# Redesigning a nanobody against a Halobacillus spore coat protein

The starting design is a 113-residue nanobody modeled against a spore coat protein from Halobacillus, possibly a single domain of it.

Target sequence: MSYHSNKGNCVRDILKKILDAQAEVAMADECDVSCERSIRDLVGPATGGNGDTTIPFILYCEDCKPFFASGVKKINDTFYCVETPIFKAIKFTDDKKNCIKLELLKPDNNSMTLNSRCSKRDVCDLVNGVTEFKSTGICMTFDLNCICGITCLDTTTPVPVTEADFAPMHVCEG

Starting nanobody: QVQLQESGGGLVQPGGSLRLSCAASGTDFGLIFMGWYRQAPGKERELVASIFLFDITTYAESVEGRFTISRDNVKNTLYLQMNSLKPEDTAMYYCRDFDTGSWGQGTQVTVSS

Residues are numbered sequentially along each chain, not by an antibody scheme. The nanobody's CDR1 and CDR2 loops cover a largely hydrophobic surface, formed by a target helix running through Cys35 to Val43 and by strands carrying Phe57, Leu59, Phe92 and Ile100. CDR3 touches the helix, while the framework rests against the target's loop at Pro45 and Thr47.

Each trial alters the incumbent, the best design so far, and is compared with it. All structures and binding effects are computed, and none has been tested experimentally.

## 1. What does tryptophan do at position 53?

L53W enlarges a CDR2 leucine that lies against the target's Phe57, Phe92 and Ile100. Predicted binding is reduced. The variant has no reliable pose, so contacts cannot explain the result, though the indole may be hard to accommodate among these neighbors.

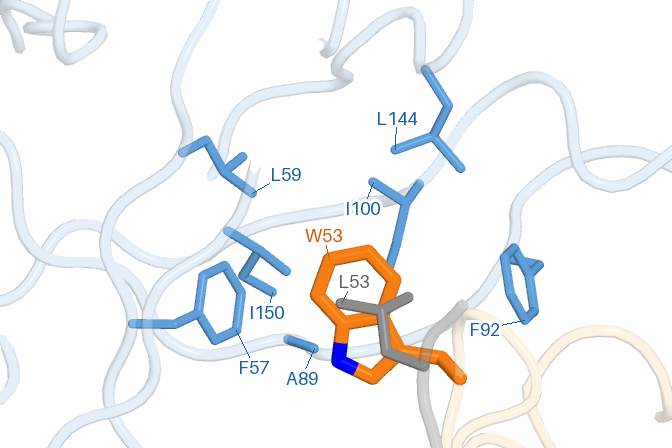
L53W near target Phe57, Phe92 and Ile100, with the old side chain gray, the new one orange and target residues blue. Here and below, any dashes link polar atoms that lie close in one sampled model; only those that persist from model to model count as bonds in the text.

## 2. How does isoleucine compare with Phe54?

F54I replaces a CDR2 ring that touches the target's Leu59, Leu144, Ile147 and Ile150. The change is predicted to stabilize the complex, and this design becomes the incumbent.

Of those partners, Ile54 keeps only Leu144. The binder's Leu53 also loses Phe92 and Ile100, while its Asp28 gains a salt bridge to target Lys91. A smaller hydrophobic residue may let the loop settle with less strain, despite touching less.

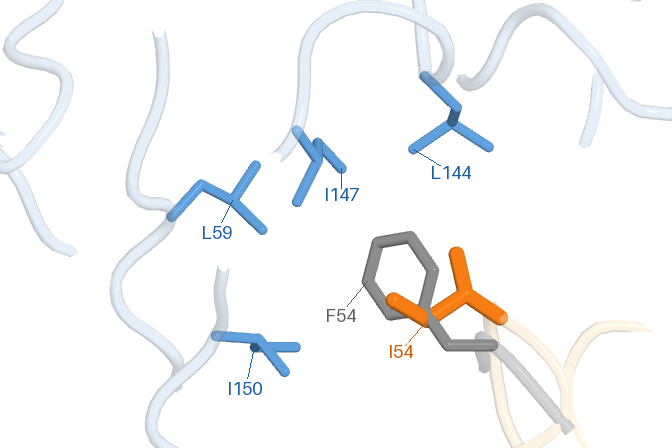
F54I beside target Leu59, Leu144, Ile147 and Ile150.

## 3. What happens when position 53 turns polar?

L53Q puts an amide in place of the leucine, which now contacts just the target's Phe57. The variant is expected to be a much weaker binder, and its placement is uncertain. Glutamine probably pays to shed water on a surface offering few hydrogen-bond partners.

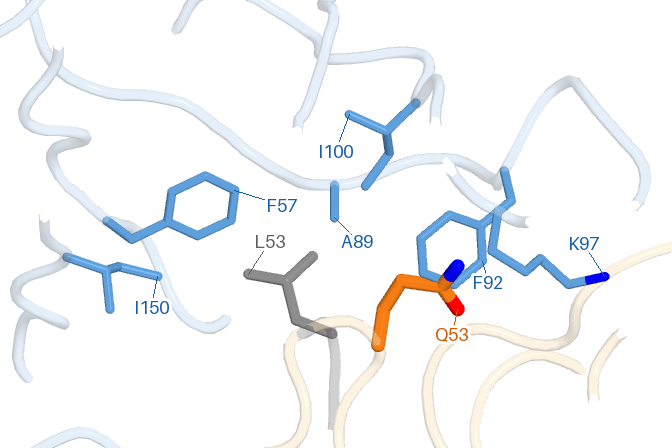
L53Q, laid onto the earlier design's pose, near target Phe57, Phe92 and Ile100.

## 4. Does the branch point matter at position 56?

I56L swaps isomers in CDR2, where isoleucine meets the target's Cys35, Glu36, Ile39 and Ile150. This is predicted to impair binding severely, and no dependable pose emerges. Since size and hydrophobicity hardly change, shape is the likely cause: isoleucine branches next to the backbone, leucine one carbon farther out.

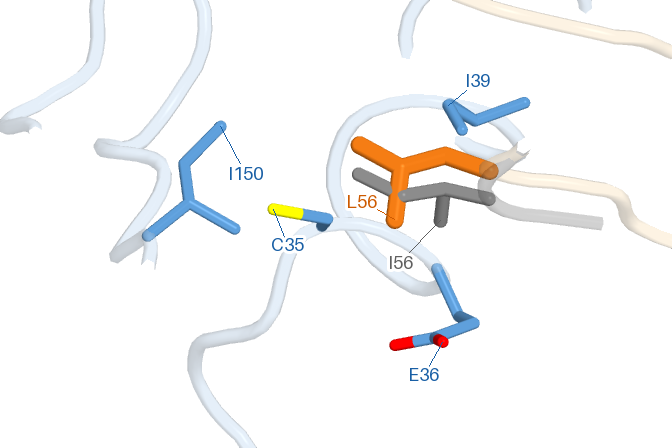
I56L with target Cys35, Glu36, Ile39 and Ile150.

## 5. What follows from trimming two CDR1 residues?

I32V and F33L arrive together. Ile32 lies across target residues Ala89 through Phe92 and Ile100, while Phe33 rests on Ile39, Leu42 and Val43. The pair is predicted to improve binding, and both changes are carried forward.

Val32 keeps Ala89 and Lys91, and Leu33 only grazes the helix. The binder's Phe52 gains target Phe57, but Asp28 loses its salt bridge and Asn73 lets go of target Lys97. Less bulk may help the loops seat, although neither change can be credited alone.

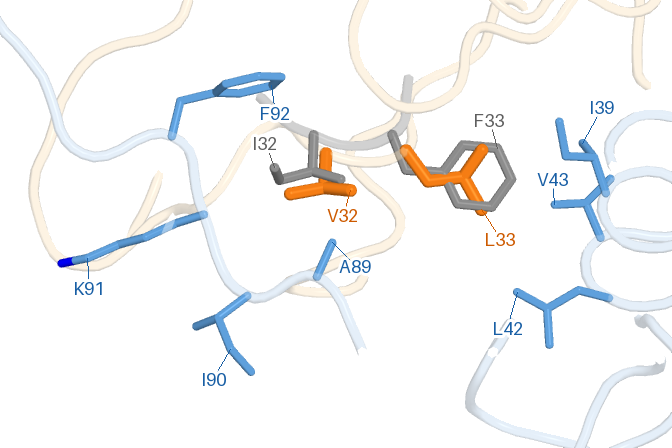
I32V and F33L with target Ile39, Leu42, Val43 and Ala89 through Phe92.

## 6. How does a negative charge fare at position 58?

T58D replaces a CDR2 threonine that touches the target's Glu36, Ile39 and Arg40. The variant is predicted to bind more weakly. Asp58 forms a salt bridge with Arg40, but loses Ile39 and remains beside Glu36. The lost nonpolar contact and the nearby like charge plausibly outweigh the new ion pair.

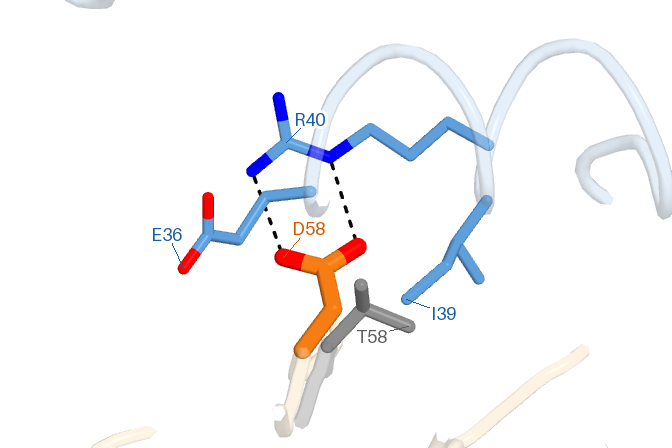
T58D beside target Glu36, Ile39 and Arg40.

## 7. What does methionine do in CDR3?

F98M exchanges the ring resting on target Val43 for a flexible chain. It is predicted to destabilize the complex substantially.

Met98 still reaches Val43. Elsewhere, the binder's Asp28 regains Lys91, Val32 reaches Phe92 and Asn73 meets Lys96, while Leu47 loses its packing against target Pro45. The rigid ring may support this part of the interface in a way methionine cannot.

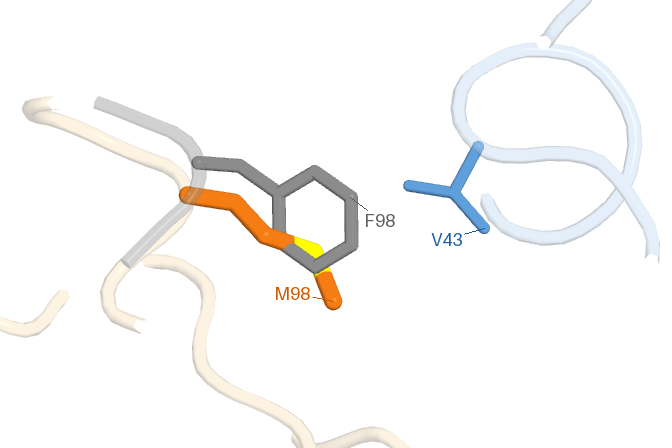
F98M next to target Val43.

## 8. How does valine compare with Ile56?

I56V removes one carbon from a side chain now contacting the target's Cys35, Ile39 and Ile150. Predicted binding is reduced, so isoleucine stays.

Val56 touches Cys35, Glu36 and Ile39 but no longer reaches Ile150, and the binder's Asp28 again pairs with Lys91. The penalty is milder than leucine's, suggesting that both branching near the backbone and isoleucine's reach matter.

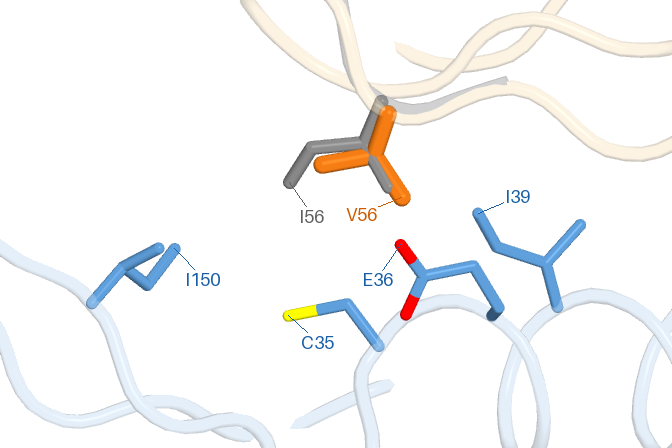
I56V with target Cys35, Glu36, Ile39 and Ile150.

## 9. What do lysine and serine do along the helix?

I56K and T58S alter the residue touching target Cys35, Ile39 and Ile150 and the one touching Glu36, Ile39 and Arg40. Together they are predicted to impair binding sharply, leaving no trustworthy pose. Both remove branched side chains from Ile39, which may loosen the hold on the helix, but their effects cannot be separated.

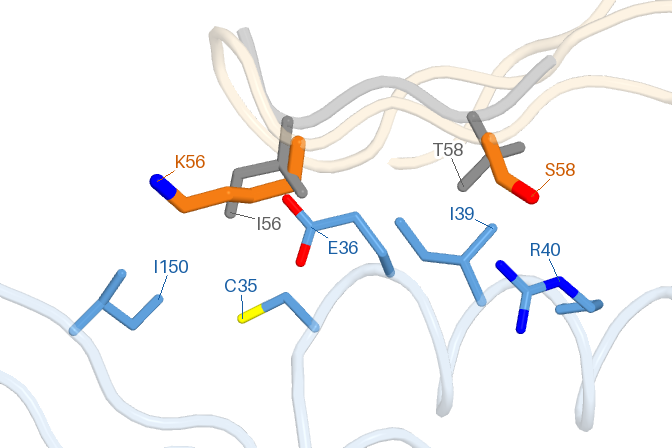
I56K and T58S near target Cys35, Glu36, Ile39, Arg40 and Ile150.

## 10. What if Phe52 becomes leucine?

F52L shrinks a CDR2 residue that spans the target's Ile39, Ile55 and Phe57. The result is expected to be a far weaker binder, with no settled position on the target. Leucine may lack the length and flat face needed to bridge helix and strand.

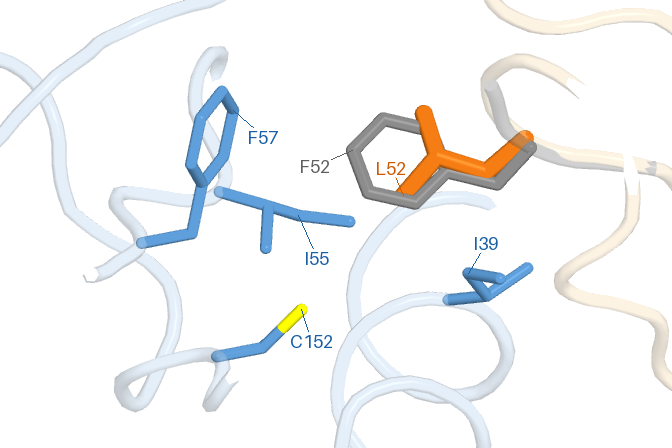
F52L among target Ile39, Ile55, Phe57 and Cys152.

## 11. How does arginine fare at position 56?

I56R puts a long, charged side chain where isoleucine contacts target Cys35, Ile39 and Ile150. Predicted binding is greatly reduced, and the pose is again unreliable. Although target Glu36 offers an opposite charge nearby, all the variants here point toward a preference for isoleucine's particular hydrophobic shape.

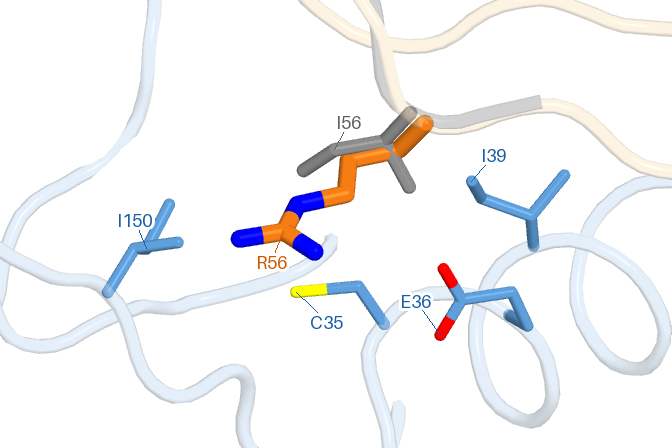
I56R near target Cys35, Glu36, Ile39 and Ile150.

## 12. What does L53W do in the current incumbent?

L53W returns in a design carrying I32V, F33L and F54I, where Leu53 touches only target Phe57. This time the variant is predicted to bind more tightly, and it becomes the incumbent.

Trp53 nestles among the target's Phe57, Leu59, Ala89, Phe92, Ile100, Leu144 and Ile147. The binder's Ile54 shifts from Leu144 to Ile147 and Ile150, Val32 trades Lys91 for Ile90, and Phe52 releases Phe57.

Several of tryptophan's partners originally touched Phe54 or Ile32. Shrinking those neighbors probably made room that was missing in trial 1, though the trials do not show which earlier change is needed.

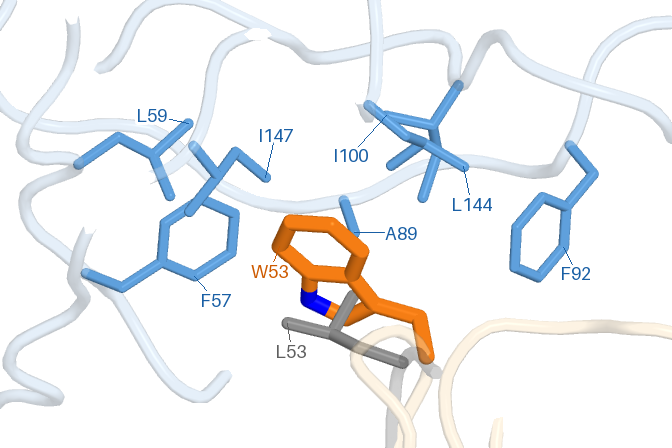
L53W among target Phe57, Leu59, Ala89, Phe92, Ile100, Leu144 and Ile147.

## 13. What does F98M do alongside Trp53?

F98M again replaces the CDR3 ring on target Val43. As before, it is predicted to destabilize the complex markedly. Met98 retains Val43, and the binder's Ile54 loses Ile147. These contacts explain little, but the same result in two backgrounds suggests that phenylalanine's shape or rigidity matters.

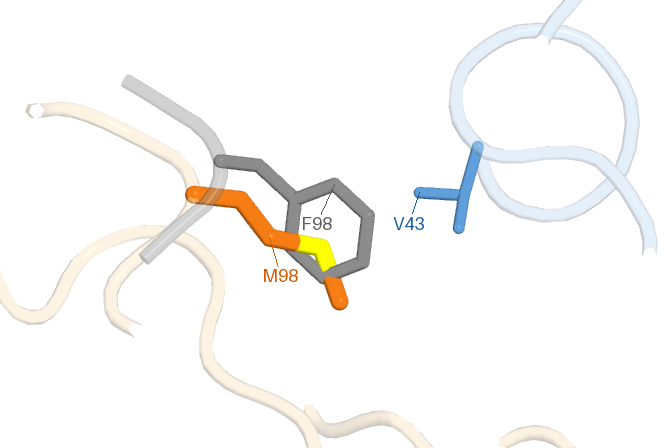
F98M beside target Val43.

## 14. What about a residue with no steady contact?

F29W enlarges a CDR1 residue that has no lasting contact with the target. Predicted binding is strongly reduced. Trp29 makes no steady contact either, while the binder's Ile54 loses target Ile150. The effect is presumably indirect, perhaps through a disturbance of how the loops pack against the nanobody itself.

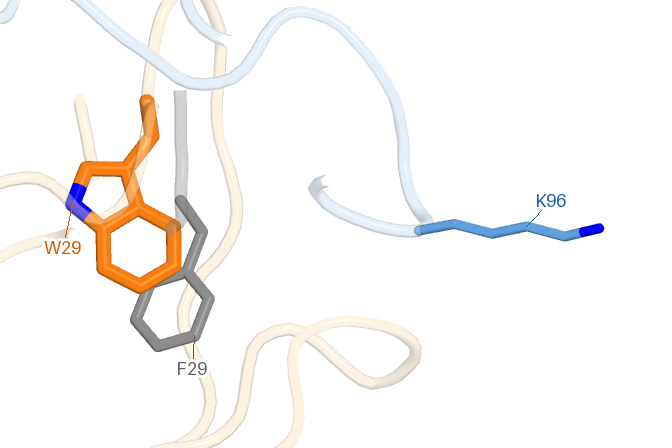
F29W with target Lys96.

## 15. What does a positive charge do at position 33?

L33K replaces the CDR1 leucine now resting on target Ile39 and Val43. The change is predicted to impair binding heavily, and no credible pose results. Phenylalanine and leucine both sit against this nonpolar face of the helix, where burying lysine's charge would probably be costly.

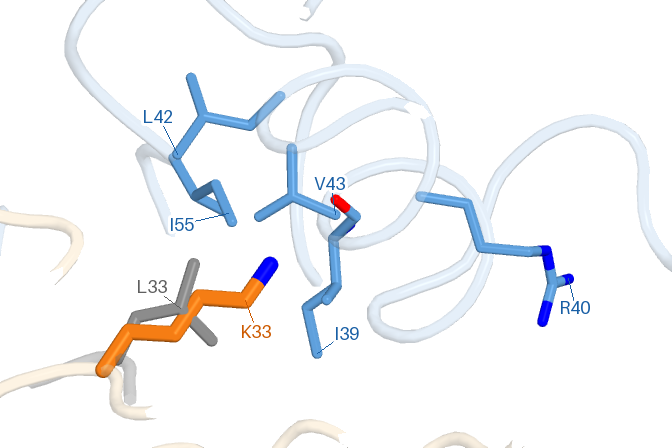
L33K, laid onto the earlier design's pose, near target Ile39, Arg40, Leu42 and Val43.

## 16. How does isoleucine compare with Leu31?

L31I reshapes a CDR1 residue that only brushes target Phe92. The variant is expected to be a weaker binder and is not kept. Ile31 brushes Phe92 just as lightly, and the binder's Tyr37 gains a hydrogen bond to the backbone of target Ala46. The contacts do not account for the loss.

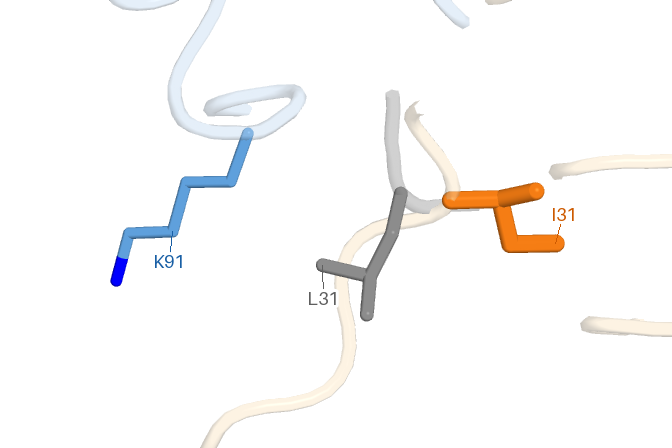
L31I with target Lys91.

## The resulting design

The best design overall comes from trial 12 and carries I32V, F33L, L53W and F54I. It is predicted to bind much more tightly than the starting nanobody, although its modeled interface is only moderately certain.

Final nanobody: QVQLQESGGGLVQPGGSLRLSCAASGTDFGLVLMGWYRQAPGKERELVASIFWIDITTYAESVEGRFTISRDNVKNTLYLQMNSLKPEDTAMYYCRDFDTGSWGQGTQVTVSS

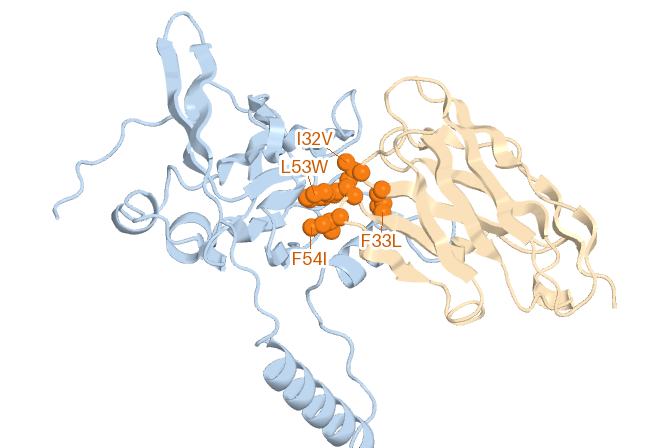
The final complex, with the target pale blue, the binder pale orange and side chains that differ from the start as orange spheres.

## What this target wants from a binder

The predictions favor a large aromatic at binder position 53, filling the hydrophobic patch around target Phe57, Leu59 and Phe92. Tryptophan is favored only with smaller residues nearby, here Val32, Leu33 and Ile54, so these positions are best designed together.

Along the target helix, the models prefer phenylalanine at 52, isoleucine at 56, threonine at 58 and a nonpolar residue at 33, with Phe98 covering target Val43. The binder's framework residues Tyr37, Arg45, Leu47 and Trp103 hold the target's Pro45 to Thr47 loop, though none is varied in these trials.

The predictions disfavor charge at 33, 56 and 58, glutamine at 53, and the tested aliphatic or flexible replacements for Phe52 and Phe98. They also favor leaving Phe29 and Leu31 alone, despite their scant contact. On this surface, well-fitted hydrophobic side chains appear to count for more than an added salt bridge.